The target is a DUF2642 domain-containing protein from Domibacillus, or possibly one domain of it: MSSSSQDDQNIEHQEKRCDCCCIPGLESELKKLESQVISVITKSDIEFTGRLIRVDSYILVLKDIDEPTPTFIYISLCEISAFIFITPLNS

The starting design is a 63-residue minibinder: QSLELLRFRFVEIEEDGKTGFFLEAEIRNKKGREYLVTQFMKKPTKTDIDFFKKKIEKLKEEN

Folding the sequences together gives this model.
């Protein structure tokens, strides 16, 4: 950033990308669900369903288990508005 | 009659100064097995809750 304008007034103080990662606890809760099938809803209202392969600070990876061919879906945590999972009761 | 919504709960959780929300729905499928469907998100609106309930109905029909 050789000549950055310091008053961009956007939340560009350092992380304009971080603005979209504002769901508190998202990464930590997703990490508890690795290996489980979940649904992820993005801020553009697109829903992806698959097995949660891994989560890090920036992305998660889903494996679509309903497709005939293995499909891996990479989703930025910044794009996530919600996720859904199912827990068996009374097994 | 093959699937039924047994209970719905809205749970607010505060951890480390952060607030997360769980929408929880307990359902029973046609085999009598019970499941808890949980959605994690920022503070839900009435529309978000309605959308979640519709997704549960769709899931029940496909299982």
């Amino acid at each position: 950033m050789s000549s950055s304008s310091q008053d961009d007034q956007n939340i560009e103080h350092q992380e304009k990308r971080c603005d979209c990662c504002c769901i508190p606890g998202l990464e930590s809760e997703l990490k508890k669900l690795e290996s489980q099938v979940i649904s992820v809803i993005t801020k553009s209202d697109i829903e992806f369903t698959g097995r949660l392969i891994r989560v890090d600070s920036y992305i998660l990876v889903l494996k679509d288990i309903d497709e005939p061919t293995p499909t891996f879906i990479y989703i930025s945590l910044c794009e996530i508005s919600a996720f859904i999972f199912i827990t068996p009761l009374n097994s | 009659q093959s699937l039924e919504l047994l209970r719905f709960r809205f749970v607010e959780i505060e951890e480390d100064g952060k607030t997360g929300f769980f929408l929880e729905a307990e359902i029973r499928n046609k085999k009598g097995r019970e499941y808890l469907v949980t959605q994690f998100m920022k503070k839900p609106t009435k529309t978000d809750i309605d959308f979640f309930k519709k997704k549960i109905e769709k899931l029940k029909e496909e299982n």

The site centers on a largely hydrophobic target strand, Ser81 to Pro88, which pairs with the binder's third strand through backbone hydrogen bonds. On one side, the target presents Ile23, Gly25 and Leu26 beside the acidic Glu29. On the other, it offers Ile41 near Asp45 and Glu47. All structures and binding outcomes here are computed predictions, not measurements.

The first candidate is E26M+K55Y. Binder Glu26, in the second strand, rests against target Leu89, while Lys55, in the helix, forms a salt bridge with target Glu47 and touches Ile84. Predicted affinity decreases sharply, and no reliable bound arrangement emerges. Losing the charge pair is a plausible cause, though either swap could be responsible. The starting sequence remains the working design.

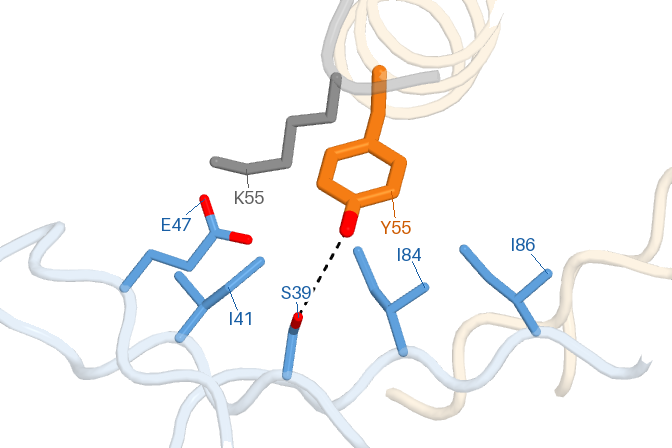
K55Y near target Glu47, Ile84 and Ile86, with the old side chain gray, the new one orange and target residues blue. Dashes in these pictures mark polar contacts in a single prediction; the text goes by what most predictions agree on, which may be fewer bonds.

K18S+Y35I changes a second-strand lysine that touches target Pro24 and a third-strand tyrosine that lies against target Ile86 and Pro88. This candidate is predicted to bind far worse and cannot be placed with confidence. Isoleucine may be unable to cover the surface that the ring spans.

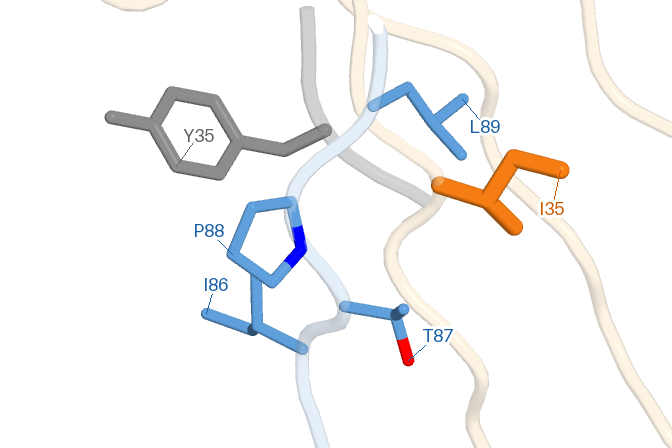
Y35I, overlaid on the earlier design's pose, near target Ile86 and Pro88.

Both swaps in R33S+Q39W fall on the pairing strand, where Arg33 grazes target Ser91 and Gln39 sits against target Ala82 and Ile84. The result is a much poorer predicted binder with no dependable pose. Tryptophan may be too bulky for position 39.

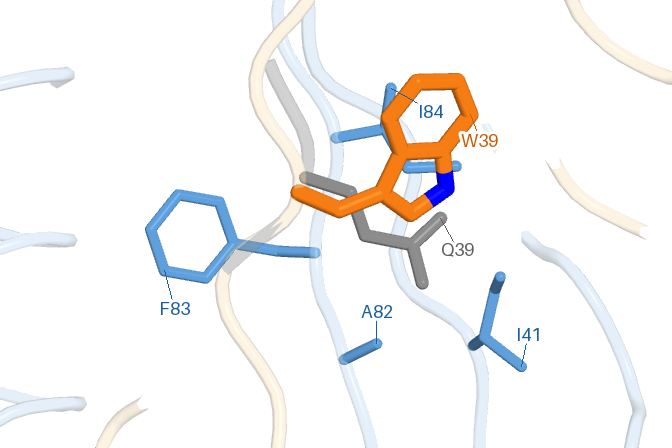
Q39W beside target Ile41, Ala82 and Ile84.

Q39M+L59I replaces the same glutamine, along with a helix leucine that only just reaches target Ile86. Predicted affinity increases, and both swaps enter the working design. Met39 keeps the contacts with target Ala82 and Ile84, and Ile59 settles against Ile86. Elsewhere, binder Ile13 meets target Glu29 and binder Phe51 meets target Ile41. Flexible, nonpolar methionine and a differently branched residue at 59 may together fit this greasy surface more closely.

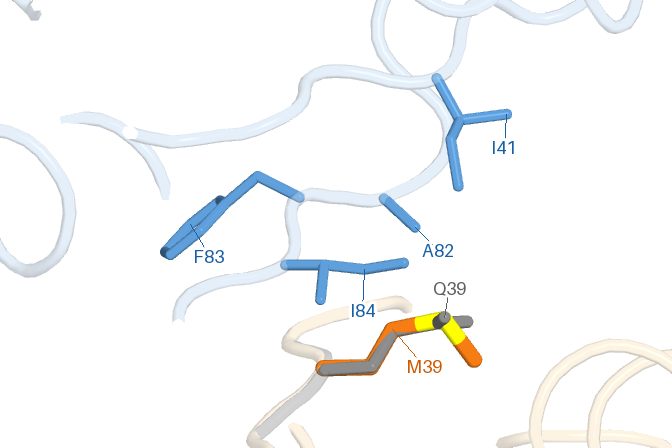
Q39M beside target Ile41, Ala82 and Ile84.

Next comes E15I+M39G+K42R. Besides Met39, it alters first-strand Glu15, close to the like-charged target Glu29, and loop residue Lys42, which touches target Ile23. The combination is predicted to weaken binding greatly. Ile15 reaches target Gly25, but Gly39 hardly touches the target strand and Arg42 lies near the positive target Lys43. Lost packing and new repulsion probably outweigh any relief at position 15.

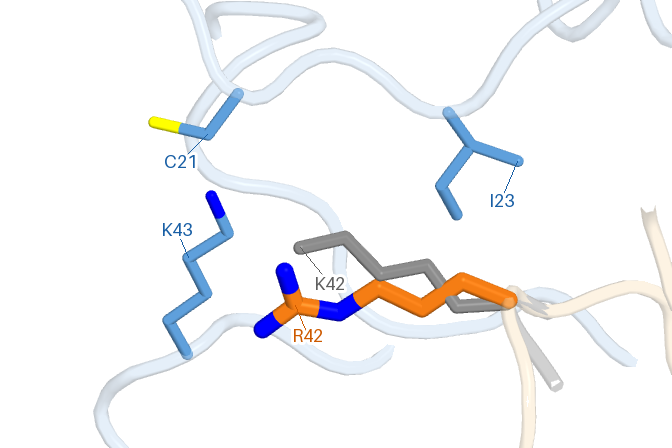
K42R with target Cys21, Ile23 and Lys43.

In G20E+F40Y+K55R, second-strand Gly20 starts out barely reaching target Pro24, and Lys55 pairs with target Glu47. Phe40, on the pairing strand, nestles among target Ile23, Gly25, Leu26, Glu29 and Phe83. Predicted affinity is about the same, so the swaps are not kept. Tyr40 hydrogen-bonds to the backbone of target Pro24, and Arg55 preserves the salt bridge while bonding to target Ser39. Glu20, however, puts negative charge against target Glu29, which may offset those additions.

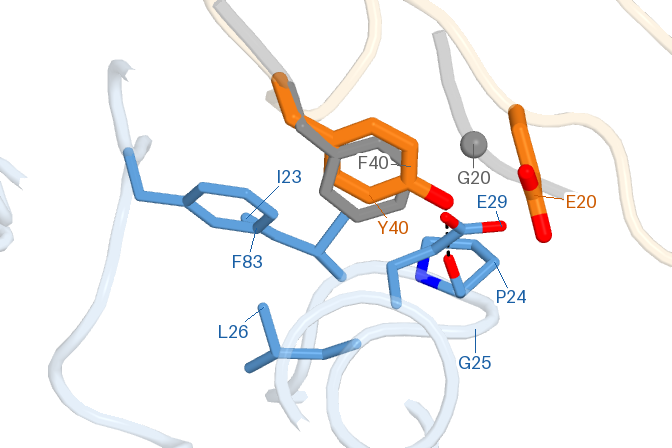
F40Y and G20E among target Ile23, Pro24, Glu29 and Phe83.

K18I+E34K changes the lysine on target Pro24 and a third-strand glutamate that contacts target Leu89 and Asn90. Predicted binding is essentially unchanged, and the working design stays. Ile18 finds no lasting contact, while Lys34 retains the backbone hydrogen bond and packing with target Leu89. The charge reversal may be tolerated because neither contact needs an acid.

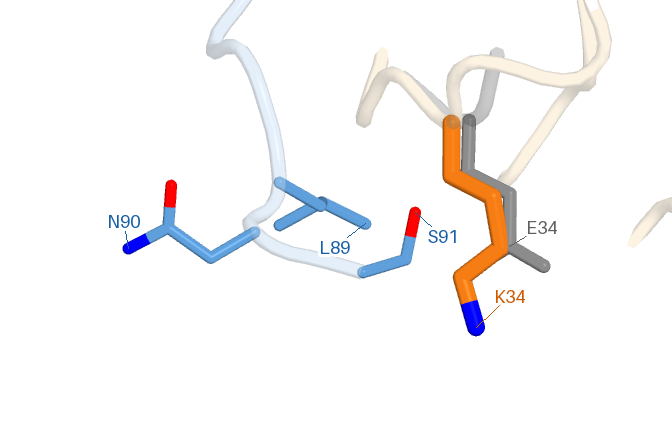
E34K next to target Leu89, Asn90 and Ser91.

L36M+M41Q involves two pairing-strand residues: Leu36 leans on target Leu89 and shares a backbone bond with Thr87, and Met41 covers target Ala82. Predicted affinity decreases steeply. Both new residues keep those contacts, and only binder Ile13's contact with target Glu29 disappears, so the contacts do not explain a loss this large.

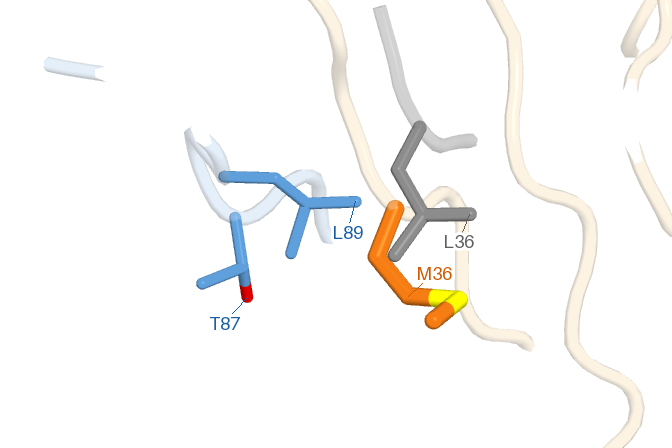
L36M alongside target Thr87 and Leu89.

K18F+L36F puts aromatic rings in place of the side chains touching target Pro24 and Leu89. It is a far poorer predicted binder, with no trustworthy placement on the target. One or both rings may be too large for these spots.

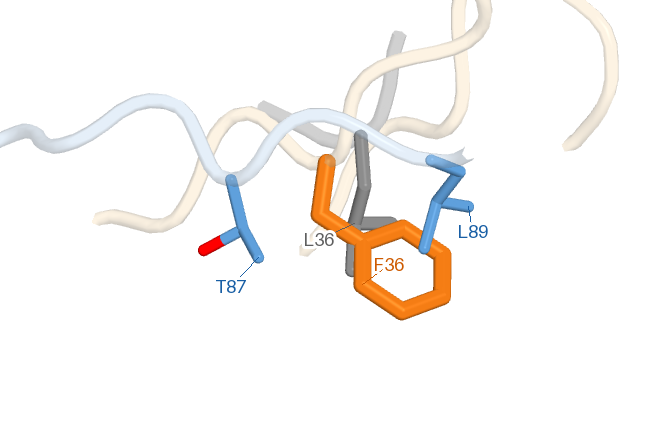
L36F alongside target Thr87 and Leu89.

With I13K+F40Y, both outgoing residues, first-strand Ile13 and Phe40, touch target Glu29. Predicted affinity holds about level, and neither swap is adopted. Lys13 only brushes that glutamate despite its opposite charge. Tyr40 bonds to the backbone of target Pro24 but gives up Gly25 and Leu26, possibly an even trade.

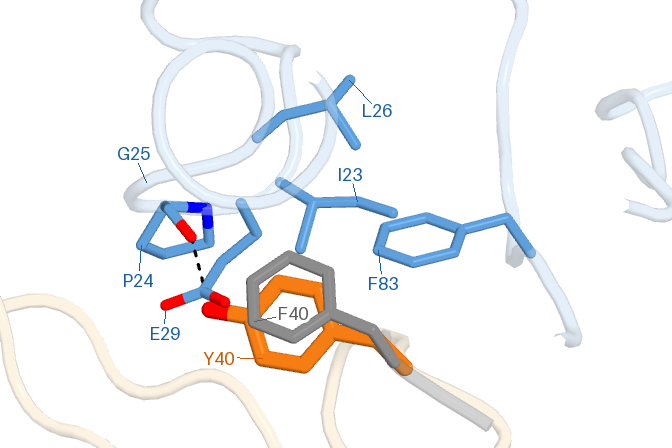
F40Y among target Pro24, Gly25, Leu26 and Glu29.

Y35A+F40L replaces two rings on the pairing strand, one over target Ile86 and Pro88, the other between target Ile23 and Phe83. The candidate is predicted to bind much worse. Ala35 scarcely reaches its neighbors, and Leu40 misses target Gly25 and Leu26, although its backbone bond to Phe83 survives. The smaller side chains probably bury too little surface.

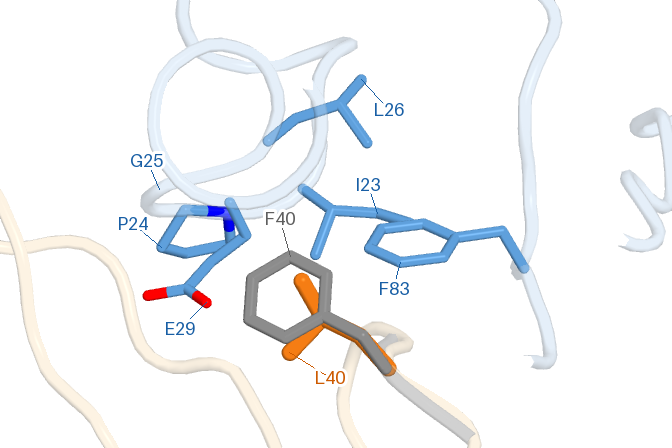
F40L among target Ile23, Gly25, Leu26 and Phe83.

E15N+F40L+I59L combines the same Phe40 swap with changes to the glutamate near target Glu29 and the isoleucine on target Ile86. Predicted affinity again decreases greatly. Asn15 touches target Pro24 and Leu59 still meets target Ile86, while Leu40 once more falls short of target Gly25 and Leu26. The repeat suggests that position 40 needs a ring, though neither candidate isolates F40L.

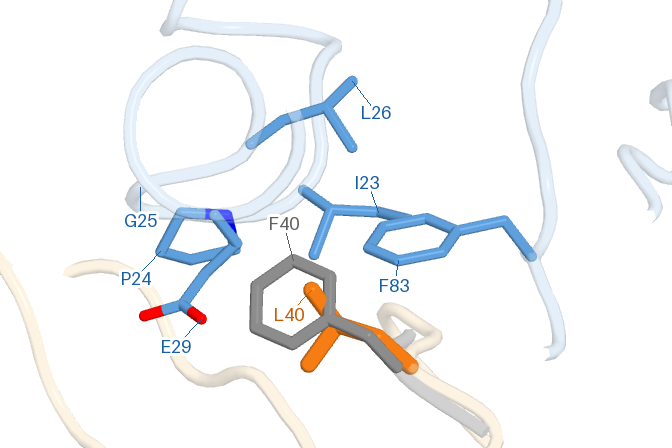
F40L with target Pro24, Gly25, Leu26 and Glu29.

M39I+F40Y+F51R alters Met39 on target Ala82 and Ile84, Phe40 on target Phe83 and its surroundings, and helix residue Phe51 on target Ile41. These swaps are predicted to weaken binding. Ile39 keeps methionine's partners and Tyr40 keeps most of phenylalanine's. Arg51 forms a salt bridge with target Asp45 but leaves Ile41. That lost packing, or the branched shape at 39, may cost more than the charge pair returns.

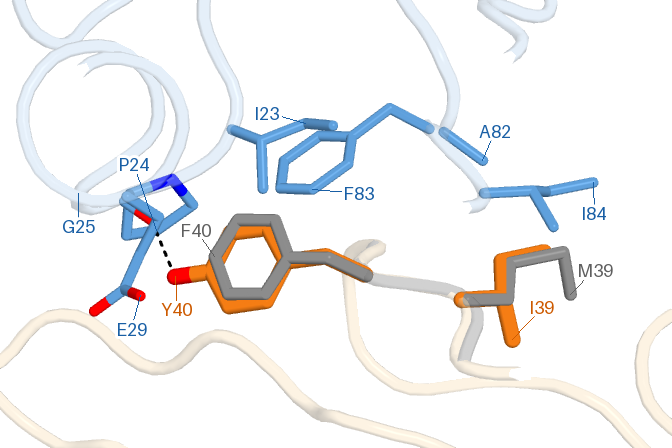
F40Y and M39I near target Ile23, Ala82, Phe83 and Ile84.

F40Y+F51H changes the same two phenylalanines, on target Phe83 and Ile41, and leaves Met39 in place. This is a better predicted binder and becomes the working design. His51 stays against target Ile41 while hydrogen-bonding to Asp45 and Glu47, and Tyr40 holds target Ile23 and Phe83. Binder Lys42 gains a backbone bond with target Ser81, binder Thr47 meets target Asp45, and binder Glu15 bonds to the backbone of target Gly25. A polar ring plausibly suits a hydrophobic spot bordered by acids, although the gain belongs to both swaps together.

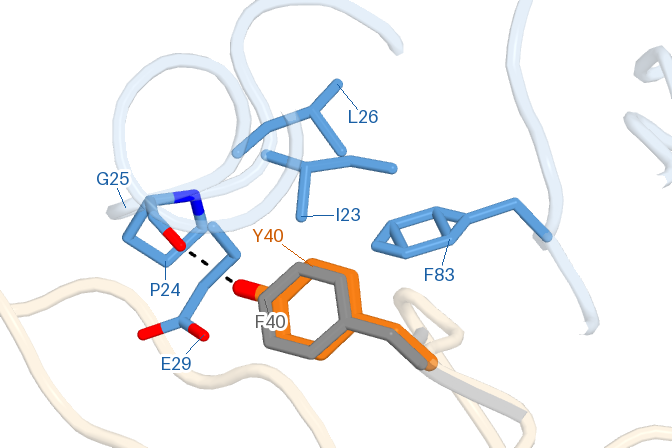
F40Y near target Ile23, Gly25 and Phe83.

K18E+E26R+E34L changes the charge of Lys18, on target Pro24, and of Glu26 and Glu34, both in contact with target Leu89. Predicted affinity decreases sharply, leaving no credible bound pose. Without one, the cause cannot be traced to particular contacts.

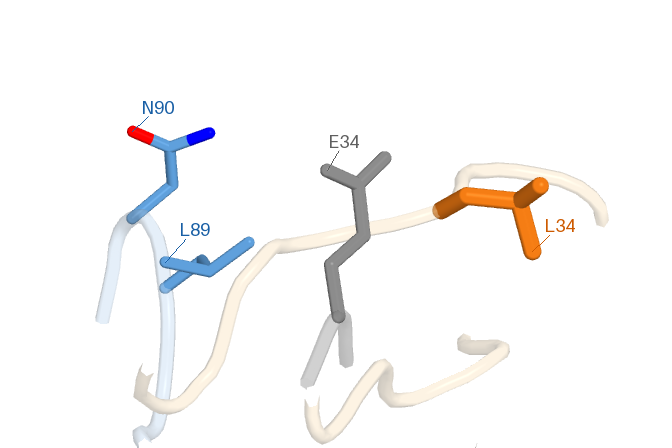
E34L, overlaid on the earlier design's pose, beside target Leu89 and Asn90.

E34P+M39L+K55F replaces Glu34 at target Leu89, Met39 at target Ala82 and Ile84, and Lys55, which now engages target Ser39 as well as Glu47 and Ile84. It is predicted to bind far worse. Pro34 and Leu39 keep their partners, but Phe55 retains only target Ile84, and binder Lys42 and Asp48 lose their hydrogen bonds to target Ser81. As with K55Y, the missing positive charge is a reasonable suspect.

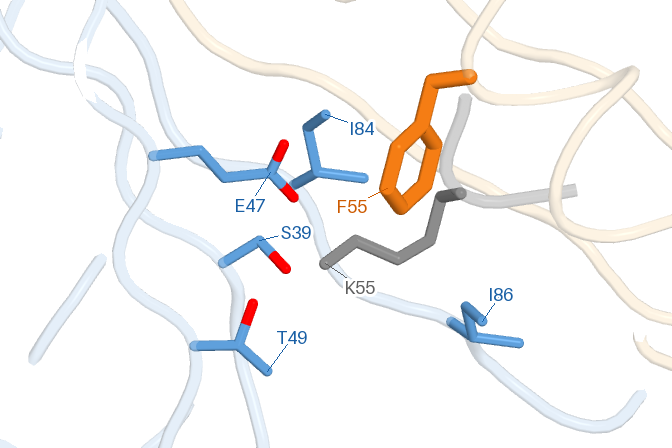
K55F near target Ser39, Glu47 and Ile84.

In E26Q+V37L, the outgoing glutamate touches target Leu89 and the pairing-strand valine touches target Ile86. Predicted affinity barely moves, and the working design is unchanged. Both contacts persist, probably because the replacements resemble the originals, and binder Lys55 adds a hydrogen bond to target Thr49.

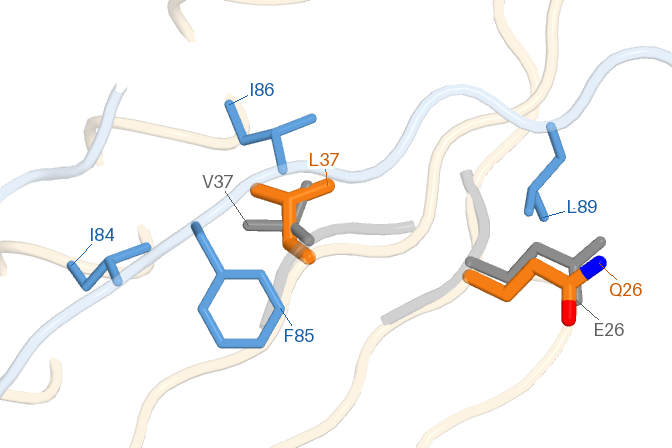
V37L and E26Q with target Ile86 and Leu89.

G20Y+E34I+T38Q changes the glycine that skims target Pro24 and two residues on the pairing strand. Glu34 makes a backbone bond to target Leu89, and Thr38 both bonds to and rests on target Phe85. The set is predicted to strengthen binding and is kept. Tyr20 spreads across target Ile23, Gly25 and Leu26, Ile34 adds packing on target Leu89, and Gln38 preserves threonine's contacts. Binder Tyr40 now hydrogen-bonds to target Glu29, and binder Lys18 and Lys42 reach target Ile23 and Leu26 respectively, while binder Glu15 loses its bond to target Gly25. Covering more hydrophobic surface is a likely reason, though each swap's share is unknown.

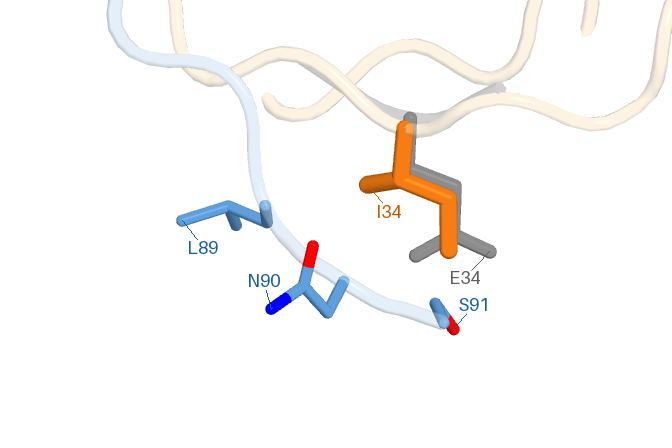
E34I next to target Leu89, Asn90 and Ser91.

That candidate is the best overall and a far better predicted binder than the start, with a confidently modeled interface. It carries G20Y+E34I+T38Q+Q39M+F40Y+F51H+L59I: QSLELLRFRFVEIEEDGKTYFFLEAEIRNKKGRIYLVQMYMKKPTKTDIDHFKKKIEKIKEEN

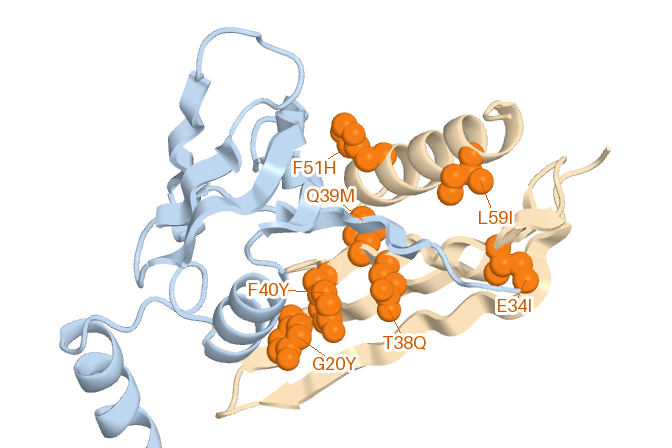
The final complex, with the target pale blue, the binder pale orange and side chains that differ from the start as orange spheres.

Against this target, the predictions favor a binder whose residues 34 to 42 pair backbone to backbone with the target from Leu89 to Ser81. They favor mostly nonpolar side chains along that strand: aromatic rings at 35 and 40, leucine at 36, valine or leucine at 37, and methionine at 39 and 41. Position 34 appears more permissive. Beside the strand, the best design places a tyrosine at 20 over target Ile23, Gly25 and Leu26. On the helix, the favored choices are a polar ring at 51 between target Ile41 and the nearby acids, a positive charge at 55 for target Glu47, and an aliphatic residue at 59 against target Ile86.

Because the swaps come in groups, the warnings are inferences too. The predictions argue against shrinking the binder's rings at 35 and 40, putting glycine or tryptophan at 39, trading the charge at 55 for an aromatic ring, and adding like charges beside target Glu29 or Lys43.